# A minibinder against ATP synthase subunit delta

The site on ATP synthase subunit delta from Campylobacter jejuni posed a mixed chemical problem: its largely helical surface set aromatic and aliphatic side chains among charged ones. A binder had to cover the former without stranding the latter away from water.

Target: MENIIARRYAKAIASRADINDFYQNLCILNSAFVLPKFKNIIESNEIKKERKMEFLDSFFDIKNSSFQNFLRLLIENSRLECIPQIVKELERQKAFKENIFVGIVYSKEKLSQENLKDLEVKLNKKFDANIKLNNKISQDDSVKIELEELGYELSFSMKALQNKLNEYILKII

Starting 77-residue binder: MSKKKITPEQRKRIEEARKVAEGMIKTLEGLIKFFPVSDEERKEYNKKIKKKKEFIDNAEKYANFSKKELDTLMQLL

Computed backbone of the complex, before any changes:
């Protein structure tokens, strides 16, 4: 039950441009859970919610108003005890995104950074993954993509890549 | 003096331990600031805060500690 609730909070955070700031702030609070005294404060029904907010806000020298609002939400919903699971879920999501799958693109001519980025974007969508492509020169006129860890290999012509990149790549990726 | 590079894995463990120590400091400081504490508790909390600040300033000395050894150290400080 707590895992489902923590996943909802983590999903809401994951879409934010300042996710790294939220993650770091949550890690600071998570570190305090090792102290029974800290846990007693956040779980107490006898401590006013605004006192809990003042206490938690004192952990941060640089204020982030969005994060402060997130803490208020957790306090109002009595979900401060979910913070360790929220951190764990964010770490799981971060590890998935940072698990970069390295692929190789063989081509007779160097591909532009735009072409490489377009390929990475399309492959990331196809595999729901974080793929990084390294371009290597080959003698073949064809363009070859190898994603060893995903068991994927594709070959197509350079002309098809240049003429109809979006249509061609989406069809065969 | 030749300085031995700290591996990325060692640096990660040290930074995690620093964050734990920082969380402990902030908890103790918040207890002193926002809740009633006895004179005895205040002295003990300030002593613990000082030890944890010293750890944070010198944490790279423990680069060869395992995760378990760092966890044990945090409980002792």
């Amino acid at each position: 039950m707590e895992n489902i609730i923590a996943r909802r909070y983590a999903k809401a955070i994951a879409s934010r441009a300042d996710i790294n700031d939220f993650y770091q702030n949550l890690c600071i609070l998570n570190s305090a859970f090792v102290l029974p005294k800290f846990k007693n404060i956040i779980e107490s029904n006898e401590i006013k919610k605004e006192r809990k907010m003042e206490f938690l806000d004192s952990f941060f020298d640089i204020k982030n108003s969005s994060f402060q609002n997130f803490l208020r939400l957790l306090i109002e919903n009595s979900r401060l005890e979910c913070i360790p699971q929220i951190v764990k879920e964010l770490e799981r999501q971060k590890a998935f995104k940072e698990n970069i799958f390295v692929g190789i693109v063989y081509s007779k001519e160097k591909l532009s950074q735009e072409n490489l980025k377009d390929l990475e974007v399309k492959l990331n969508k196809k595999f729901d993954a974080n793929i990084k492509l390294n371009n290597k020169i080959s003698q073949d006129d064809s363009v070859k993509i190898e994603l060893e860890e995903l068991g994927y290999e594709l070959s197509f012509s350079m002309k098809a890549l240049q003429n109809k990149l979006n249509e061609y790549i989406l069809k065969i990726i | 003096m030749s300085k031995k590079k700290i591996t990325p894995e060692q640096r990660k463990r040290i930074e995690e331990a620093r964050k734990v120590a920082e969380g402990m400091i902030k908890t103790l400081e918040g207890l002193i600031k926002f809740f009633p504490v006895s004179d005895e508790e205040r002295k003990e909390y300030n002593k613990k805060i000082k030890k944890k600040k010293e750890f944070i300033d010198n944490a790279e000395k423990y680069a060869n500690f395992s995760k378990k050894e760092l966890d044990t150290l945090m409980q002792l400080l």

All structures and binding outcomes were computational predictions, not measurements. Each trial made substitutions in the best binder so far, called the template, and was compared with it.

## The first helix and its loop

Trial 1 combined K19H and K26D. Binder K19 had hydrogen-bonded to target Q24 and S31, while binder K26 lay against target F59 and formed a salt bridge with D61. The pair was expected to weaken the complex greatly, and no reliable pose emerged. Aspartate may have repelled target D61, though the histidine could also have contributed.

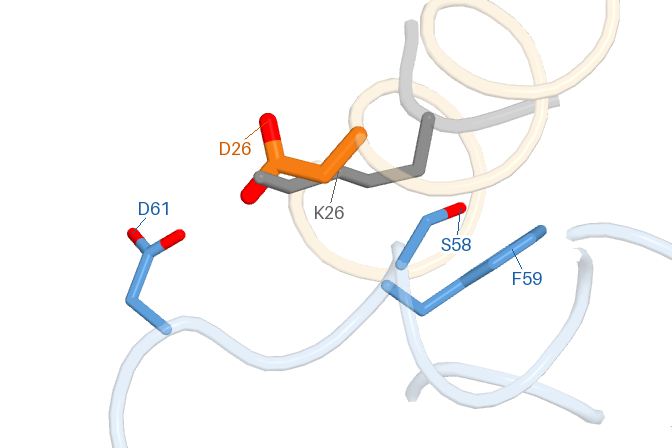
K26D overlaid on the earlier pose near target S58, F59 and D61, with the old side chain gray, the new one orange and target residues blue. Throughout, dashed lines are the polar contacts of just the one model drawn; the text follows the consensus of the predictions, so the two can differ.

Trial 2 tested K26R alone, replacing the same lysine beside target F59 and D61. The computed binding call was no change, so the template stayed. Arginine kept both contacts, as suited another long, positive side chain.

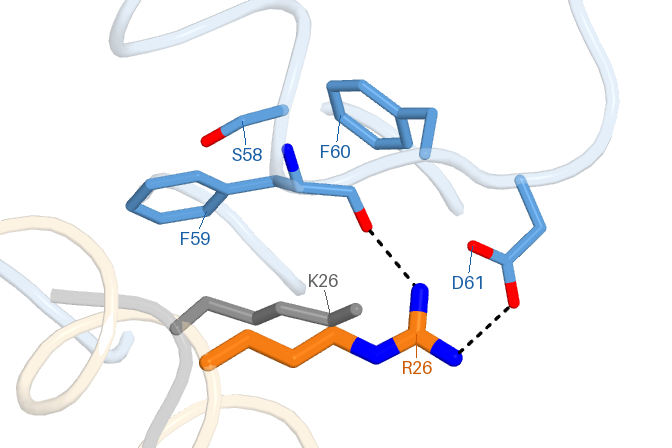
K26R beside target F59 and D61.

Trial 3 made F35M in the loop, where the binder's ring had rested among target I41, I47, R51 and F55. With methionine introduced, predicted affinity fell sharply, and the binder's placement became uncertain. A flexible chain probably could not replace the broad, rigid ring.

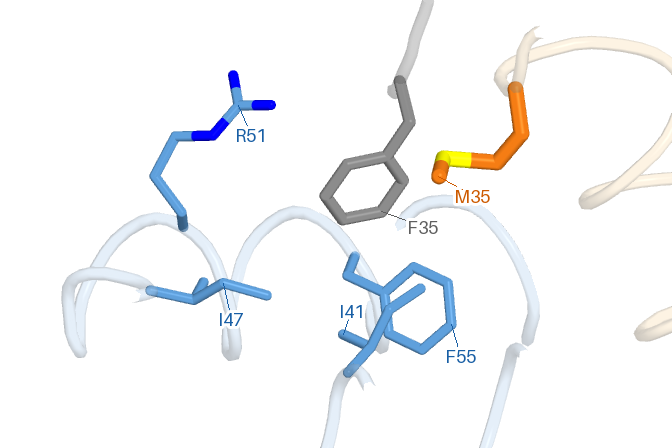
F35M among target I41, I47, R51 and F55.

Trial 4 paired V20G with E41A. Binder V20 had leaned on target S31, and binder E41, in the second helix, had grazed target K37. The modelled hold loosened, leaving no dependable pose. Glycine may have removed packing and destabilized the helix, but its effect was not separated from the alanine's.

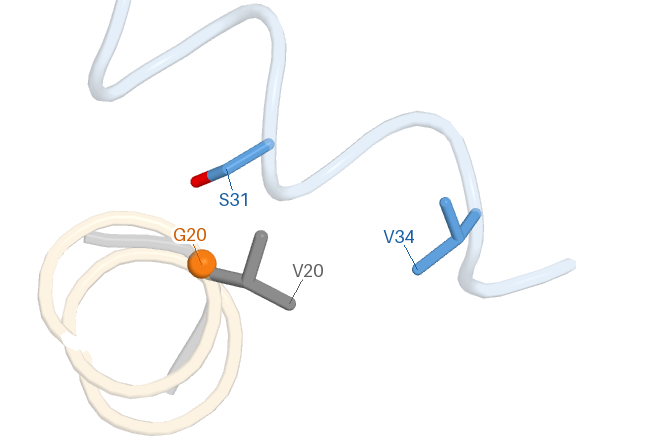
V20G near target S31 and V34.

Trial 5 joined K19R to F35G, altering the lysine bonded to target Q24 and S31 and the ring beside target I41, I47, R51 and F55. These produced far weaker predicted binding, without a trustworthy pose. Losing the ring was a plausible cause, given trial 3, although arginine's share was unknown.

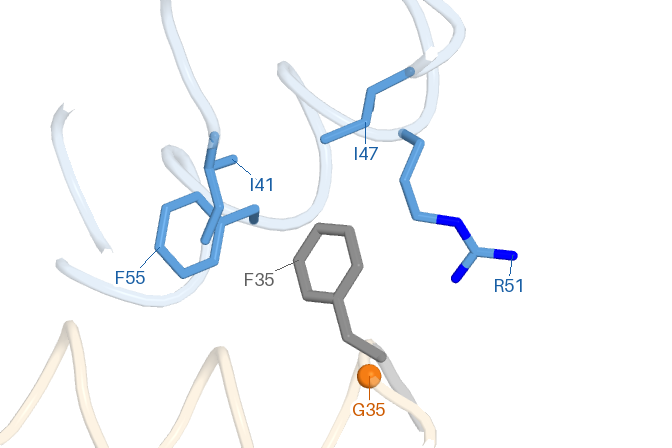
F35G overlaid on the earlier pose, with target I41, I47, R51 and F55.

## The surface around target F55

Trial 6 introduced G30W at a first-helix glycine that had only brushed target F55. Tryptophan was expected to weaken the complex severely, and the binder found no convincing position. The bulky indole probably did not fit between the helices.

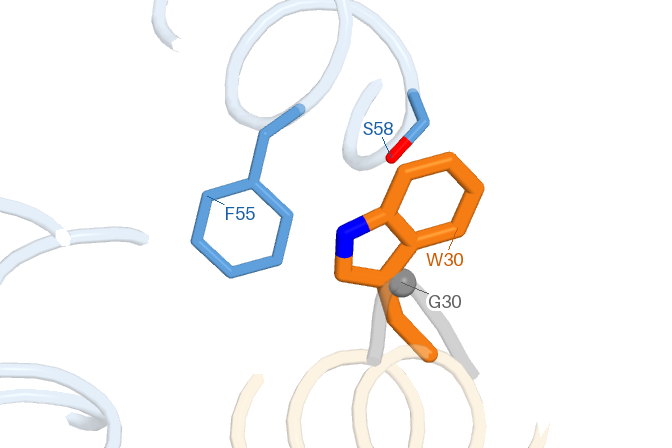
G30W facing target F55 and S58.

Trial 7 tried G30S at that same glycine near target F55. The predicted call was a gain, and this variant became the template. Serine packed against target F55 and F59 and hydrogen-bonded to S58, apparently filling a small gap with a well-placed hydroxyl. The pose also shifted: binder M24 gained target S31 and A32, while binder T27 left target L35 and F38.

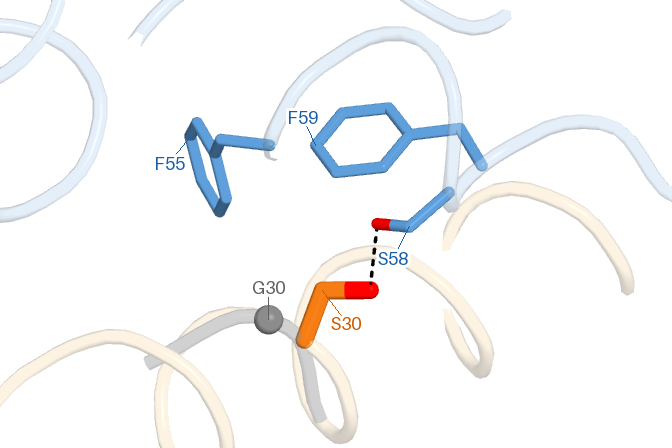
G30S with target F55, S58 and F59.

Trial 8 combined E16N and F35L. Binder E16 had a backbone hydrogen bond with target Q24, and binder F35 now touched target I41, I47 and F55. With both introduced, computed affinity dropped steeply, and no pose was credible. Leucine may have been another inadequate stand-in for the ring, but asparagine could not be excluded as a cause.

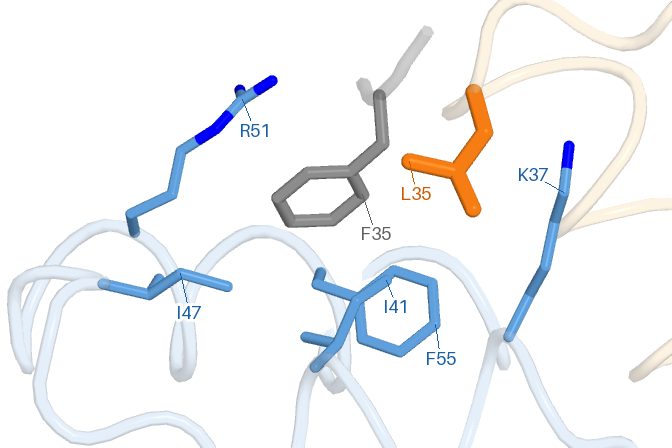
F35L near target I41, I47 and F55.

Trial 9 made F34W and Y45M. Binder F34 had lain across target R51, E54, F55 and S58, with a backbone hydrogen bond to R51; binder Y45 had rested on target K37. The predicted hold loosened greatly, and the pose was unresolved. Crowding by tryptophan or loss of the tyrosine's packing could each have been responsible.

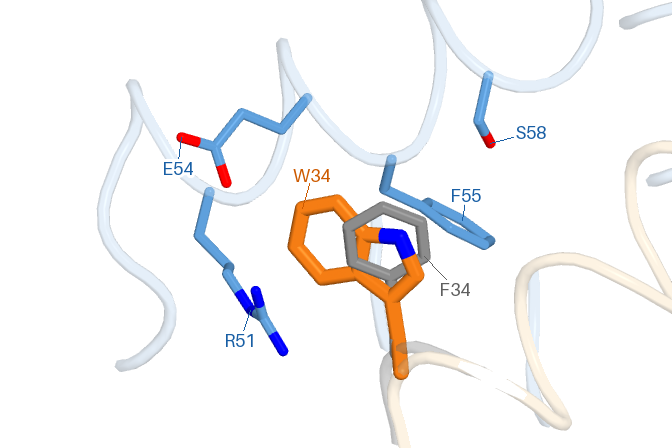
F34W overlaid on the earlier pose against target R51, E54, F55 and S58.

Trial 10 placed P36D in the loop, where the proline's backbone had hydrogen-bonded to target K37. This produced much weaker modelled binding and no reliable placement. Aspartate might have suited a nearby lysine, but proline's rigidity probably mattered more in shaping the loop.

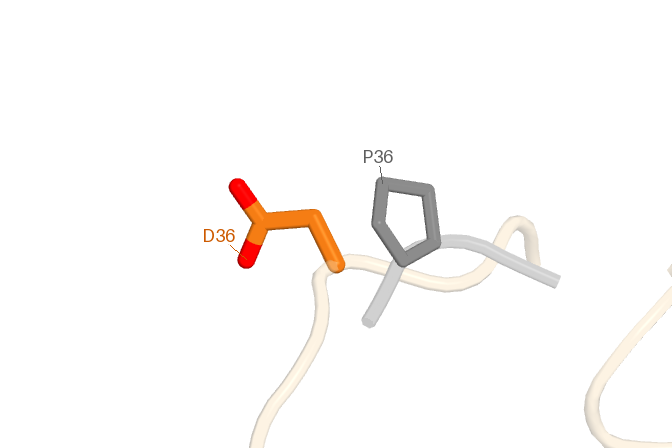
P36D, with no target residue near enough to be drawn.

Trial 11 paired S30G with Q75M. The binder's serine had engaged target F55, S58 and F59, and its third-helix Q75 had touched target V34. The pair was expected to weaken the complex. Methionine kept the V34 contact, whereas glycine merely skimmed target F55. Together with trial 7, this pointed to the missing serine.

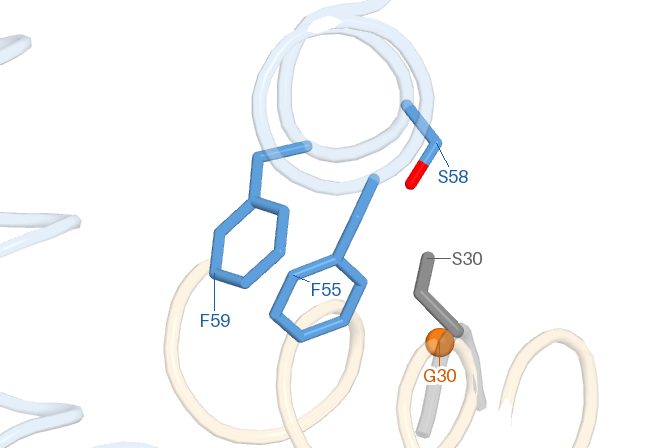
S30G opposite target F55, S58 and F59.

## Along the first and second helices

Trial 12 combined K19H and Y45R, replacing binder residues that had packed on target Q24 and K37, respectively. The computed call was a heavy loss, with no dependable pose. Arginine may have repelled target K37, but K19H had also appeared in trial 1, and neither was tested alone.

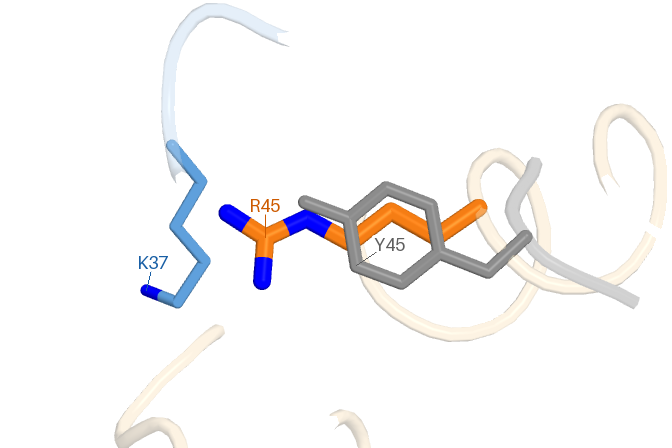
Y45R overlaid on the earlier pose beside target K37.

Trial 13 made E9L and T27V in the first helix. Binder E9 had no lasting target contact, and binder T27 had touched target A32 and F59. With these introduced, predicted affinity rose greatly, and the variant became the template. Leucine reached target F101 and L150, and neighbouring binder P8 met target E149. Valine kept threonine's contacts and added target F38. A few contacts lapsed, including binder F35 with target I47. Both substitutions put hydrocarbon against nonpolar surface, a likely benefit that could not be apportioned between them.

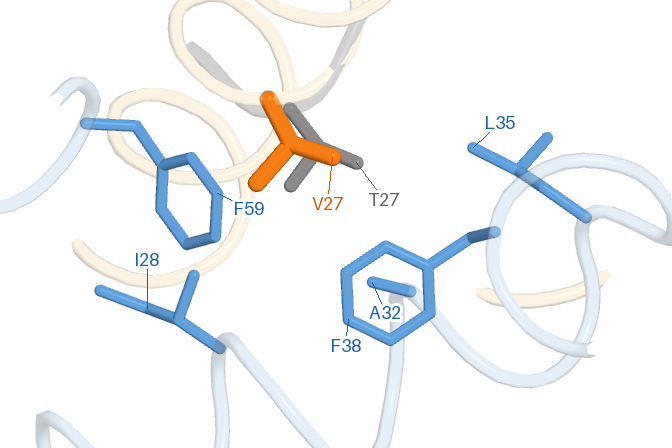
T27V among target A32, L35, F38 and F59, with the old binder overlaid on the new pose.

## The flanks of the interface

Trial 14 paired L9M with D71L. Binder L9 had covered target F101 and L150, while binder D71, in the third helix, sat near the like charge of target E91. The modelled hold was essentially unchanged, and the template stayed. Methionine kept both contacts, and the new leucine scarcely reached target E91. Any repulsion there may have been softened by water already.

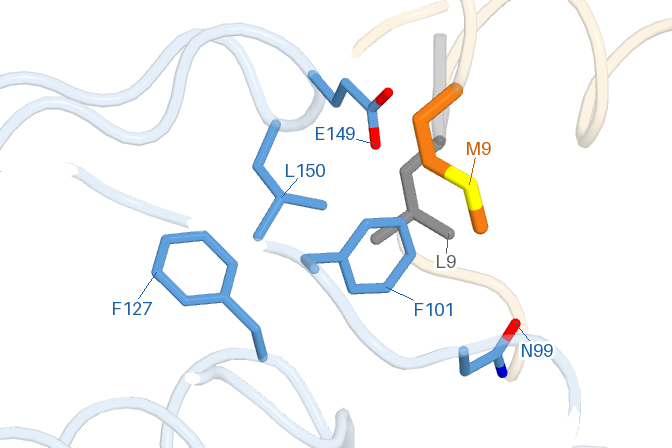
L9M against target F101 and L150.

Trial 15 made K26Q and L28V, where binder K26 had packed on target F59 and binder L28 on target L35. The pair produced about the same predicted binding and was not kept. Both contacts thinned, but binder S30 gained target F59 and binder L31 gained target F38, perhaps compensating.

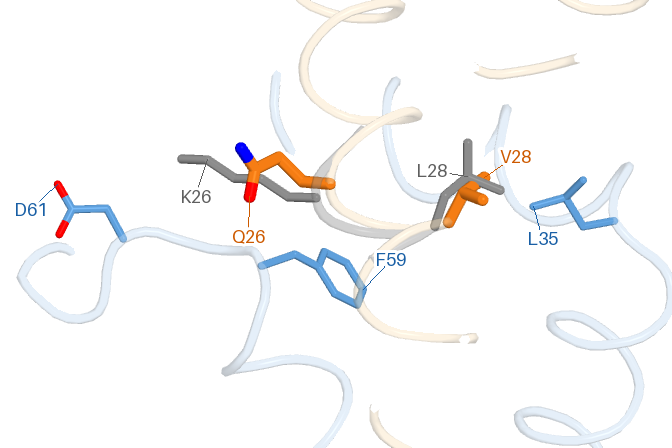
K26Q and L28V near target L35, F59 and D61.

Trial 16 combined M24Q and K26L. Binder M24 had spanned target S31, A32 and L35, and binder K26 had touched target F59. These were expected to weaken the complex. Leucine still met F59; glutamine hydrogen-bonded to target S31 but lost A32 and L35. Forfeiting that nonpolar packing seemed the likelier cause, though it was not isolated.

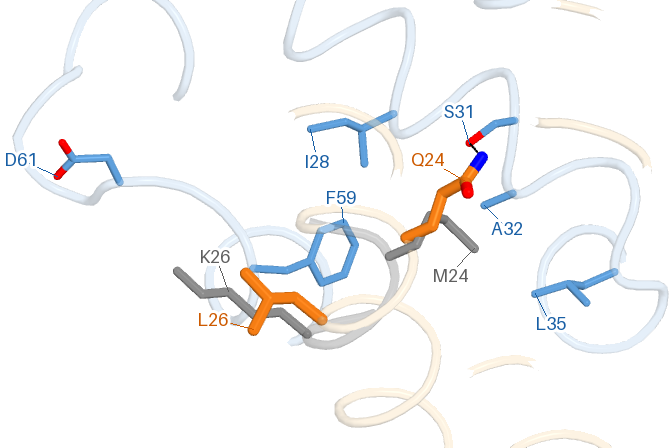
M24Q and K26L with target S31, A32, L35 and F59.

Trial 17 tested E41M, at a binder glutamate that by now formed a salt bridge with target K37. The predicted call was no change, so the template stayed. Methionine made no persistent contact, and binder Y45 also left target K37, suggesting that these peripheral interactions added little.

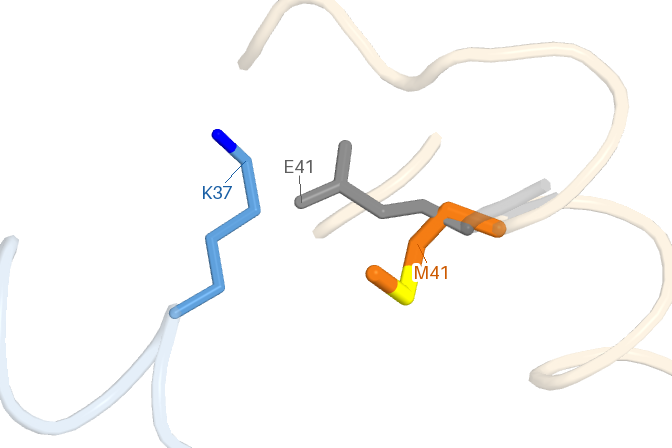
E41M near target K37.

Trial 18 introduced K67H in the third helix, where lysine had a salt bridge with target E91. Computed affinity held steady, and the substitution was not adopted. Histidine hydrogen-bonded to E91, which may have sufficed.

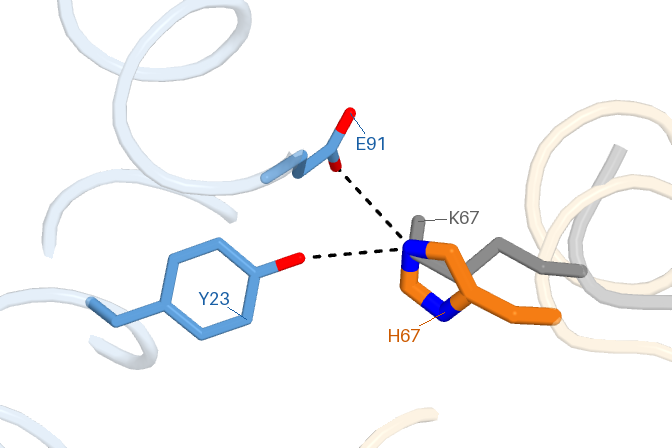
K67H with target Y23 and E91.

## The whole interface

The best design came from trial 13 and carried E9L, T27V and G30S. It was predicted to bind far better than the start, with a confidently modelled interface.

Final binder: MSKKKITPLQRKRIEEARKVAEGMIKVLESLIKFFPVSDEERKEYNKKIKKKKEFIDNAEKYANFSKKELDTLMQLL

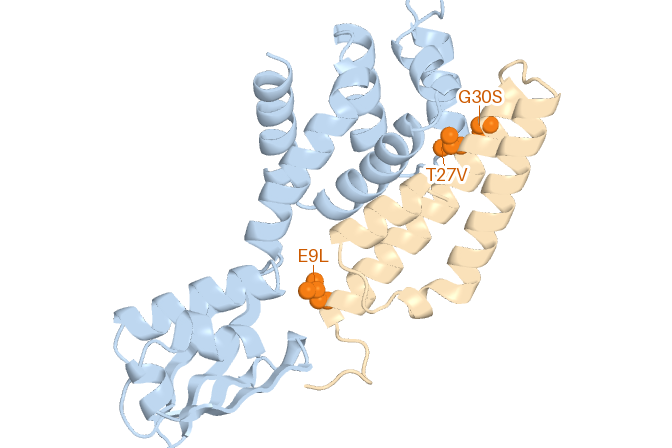
The final complex, with the target pale blue, the binder pale orange and the substituted side chains as orange spheres.

The predictions favored a first helix with nonpolar side chains along the target: leucine or methionine at binder position 9 against target F101 and L150, methionine at 24 over target A32 and L35, and valine at 27 against target F38 and F59. That evidence came from paired substitutions. Single substitutions more firmly supported a small hydroxyl at binder position 30 beside target S58, phenylalanine at 35 against target I41 and F55, and proline at 36. Binder F34 also made broad contact, though it was never varied alone.

Salt bridges at binder positions 26, 41 and 67 appeared replaceable. The predictions argued against bulk at 30 and against giving up F35 or P36, and more tentatively against negative charge facing target D61 or positive charge facing target K37.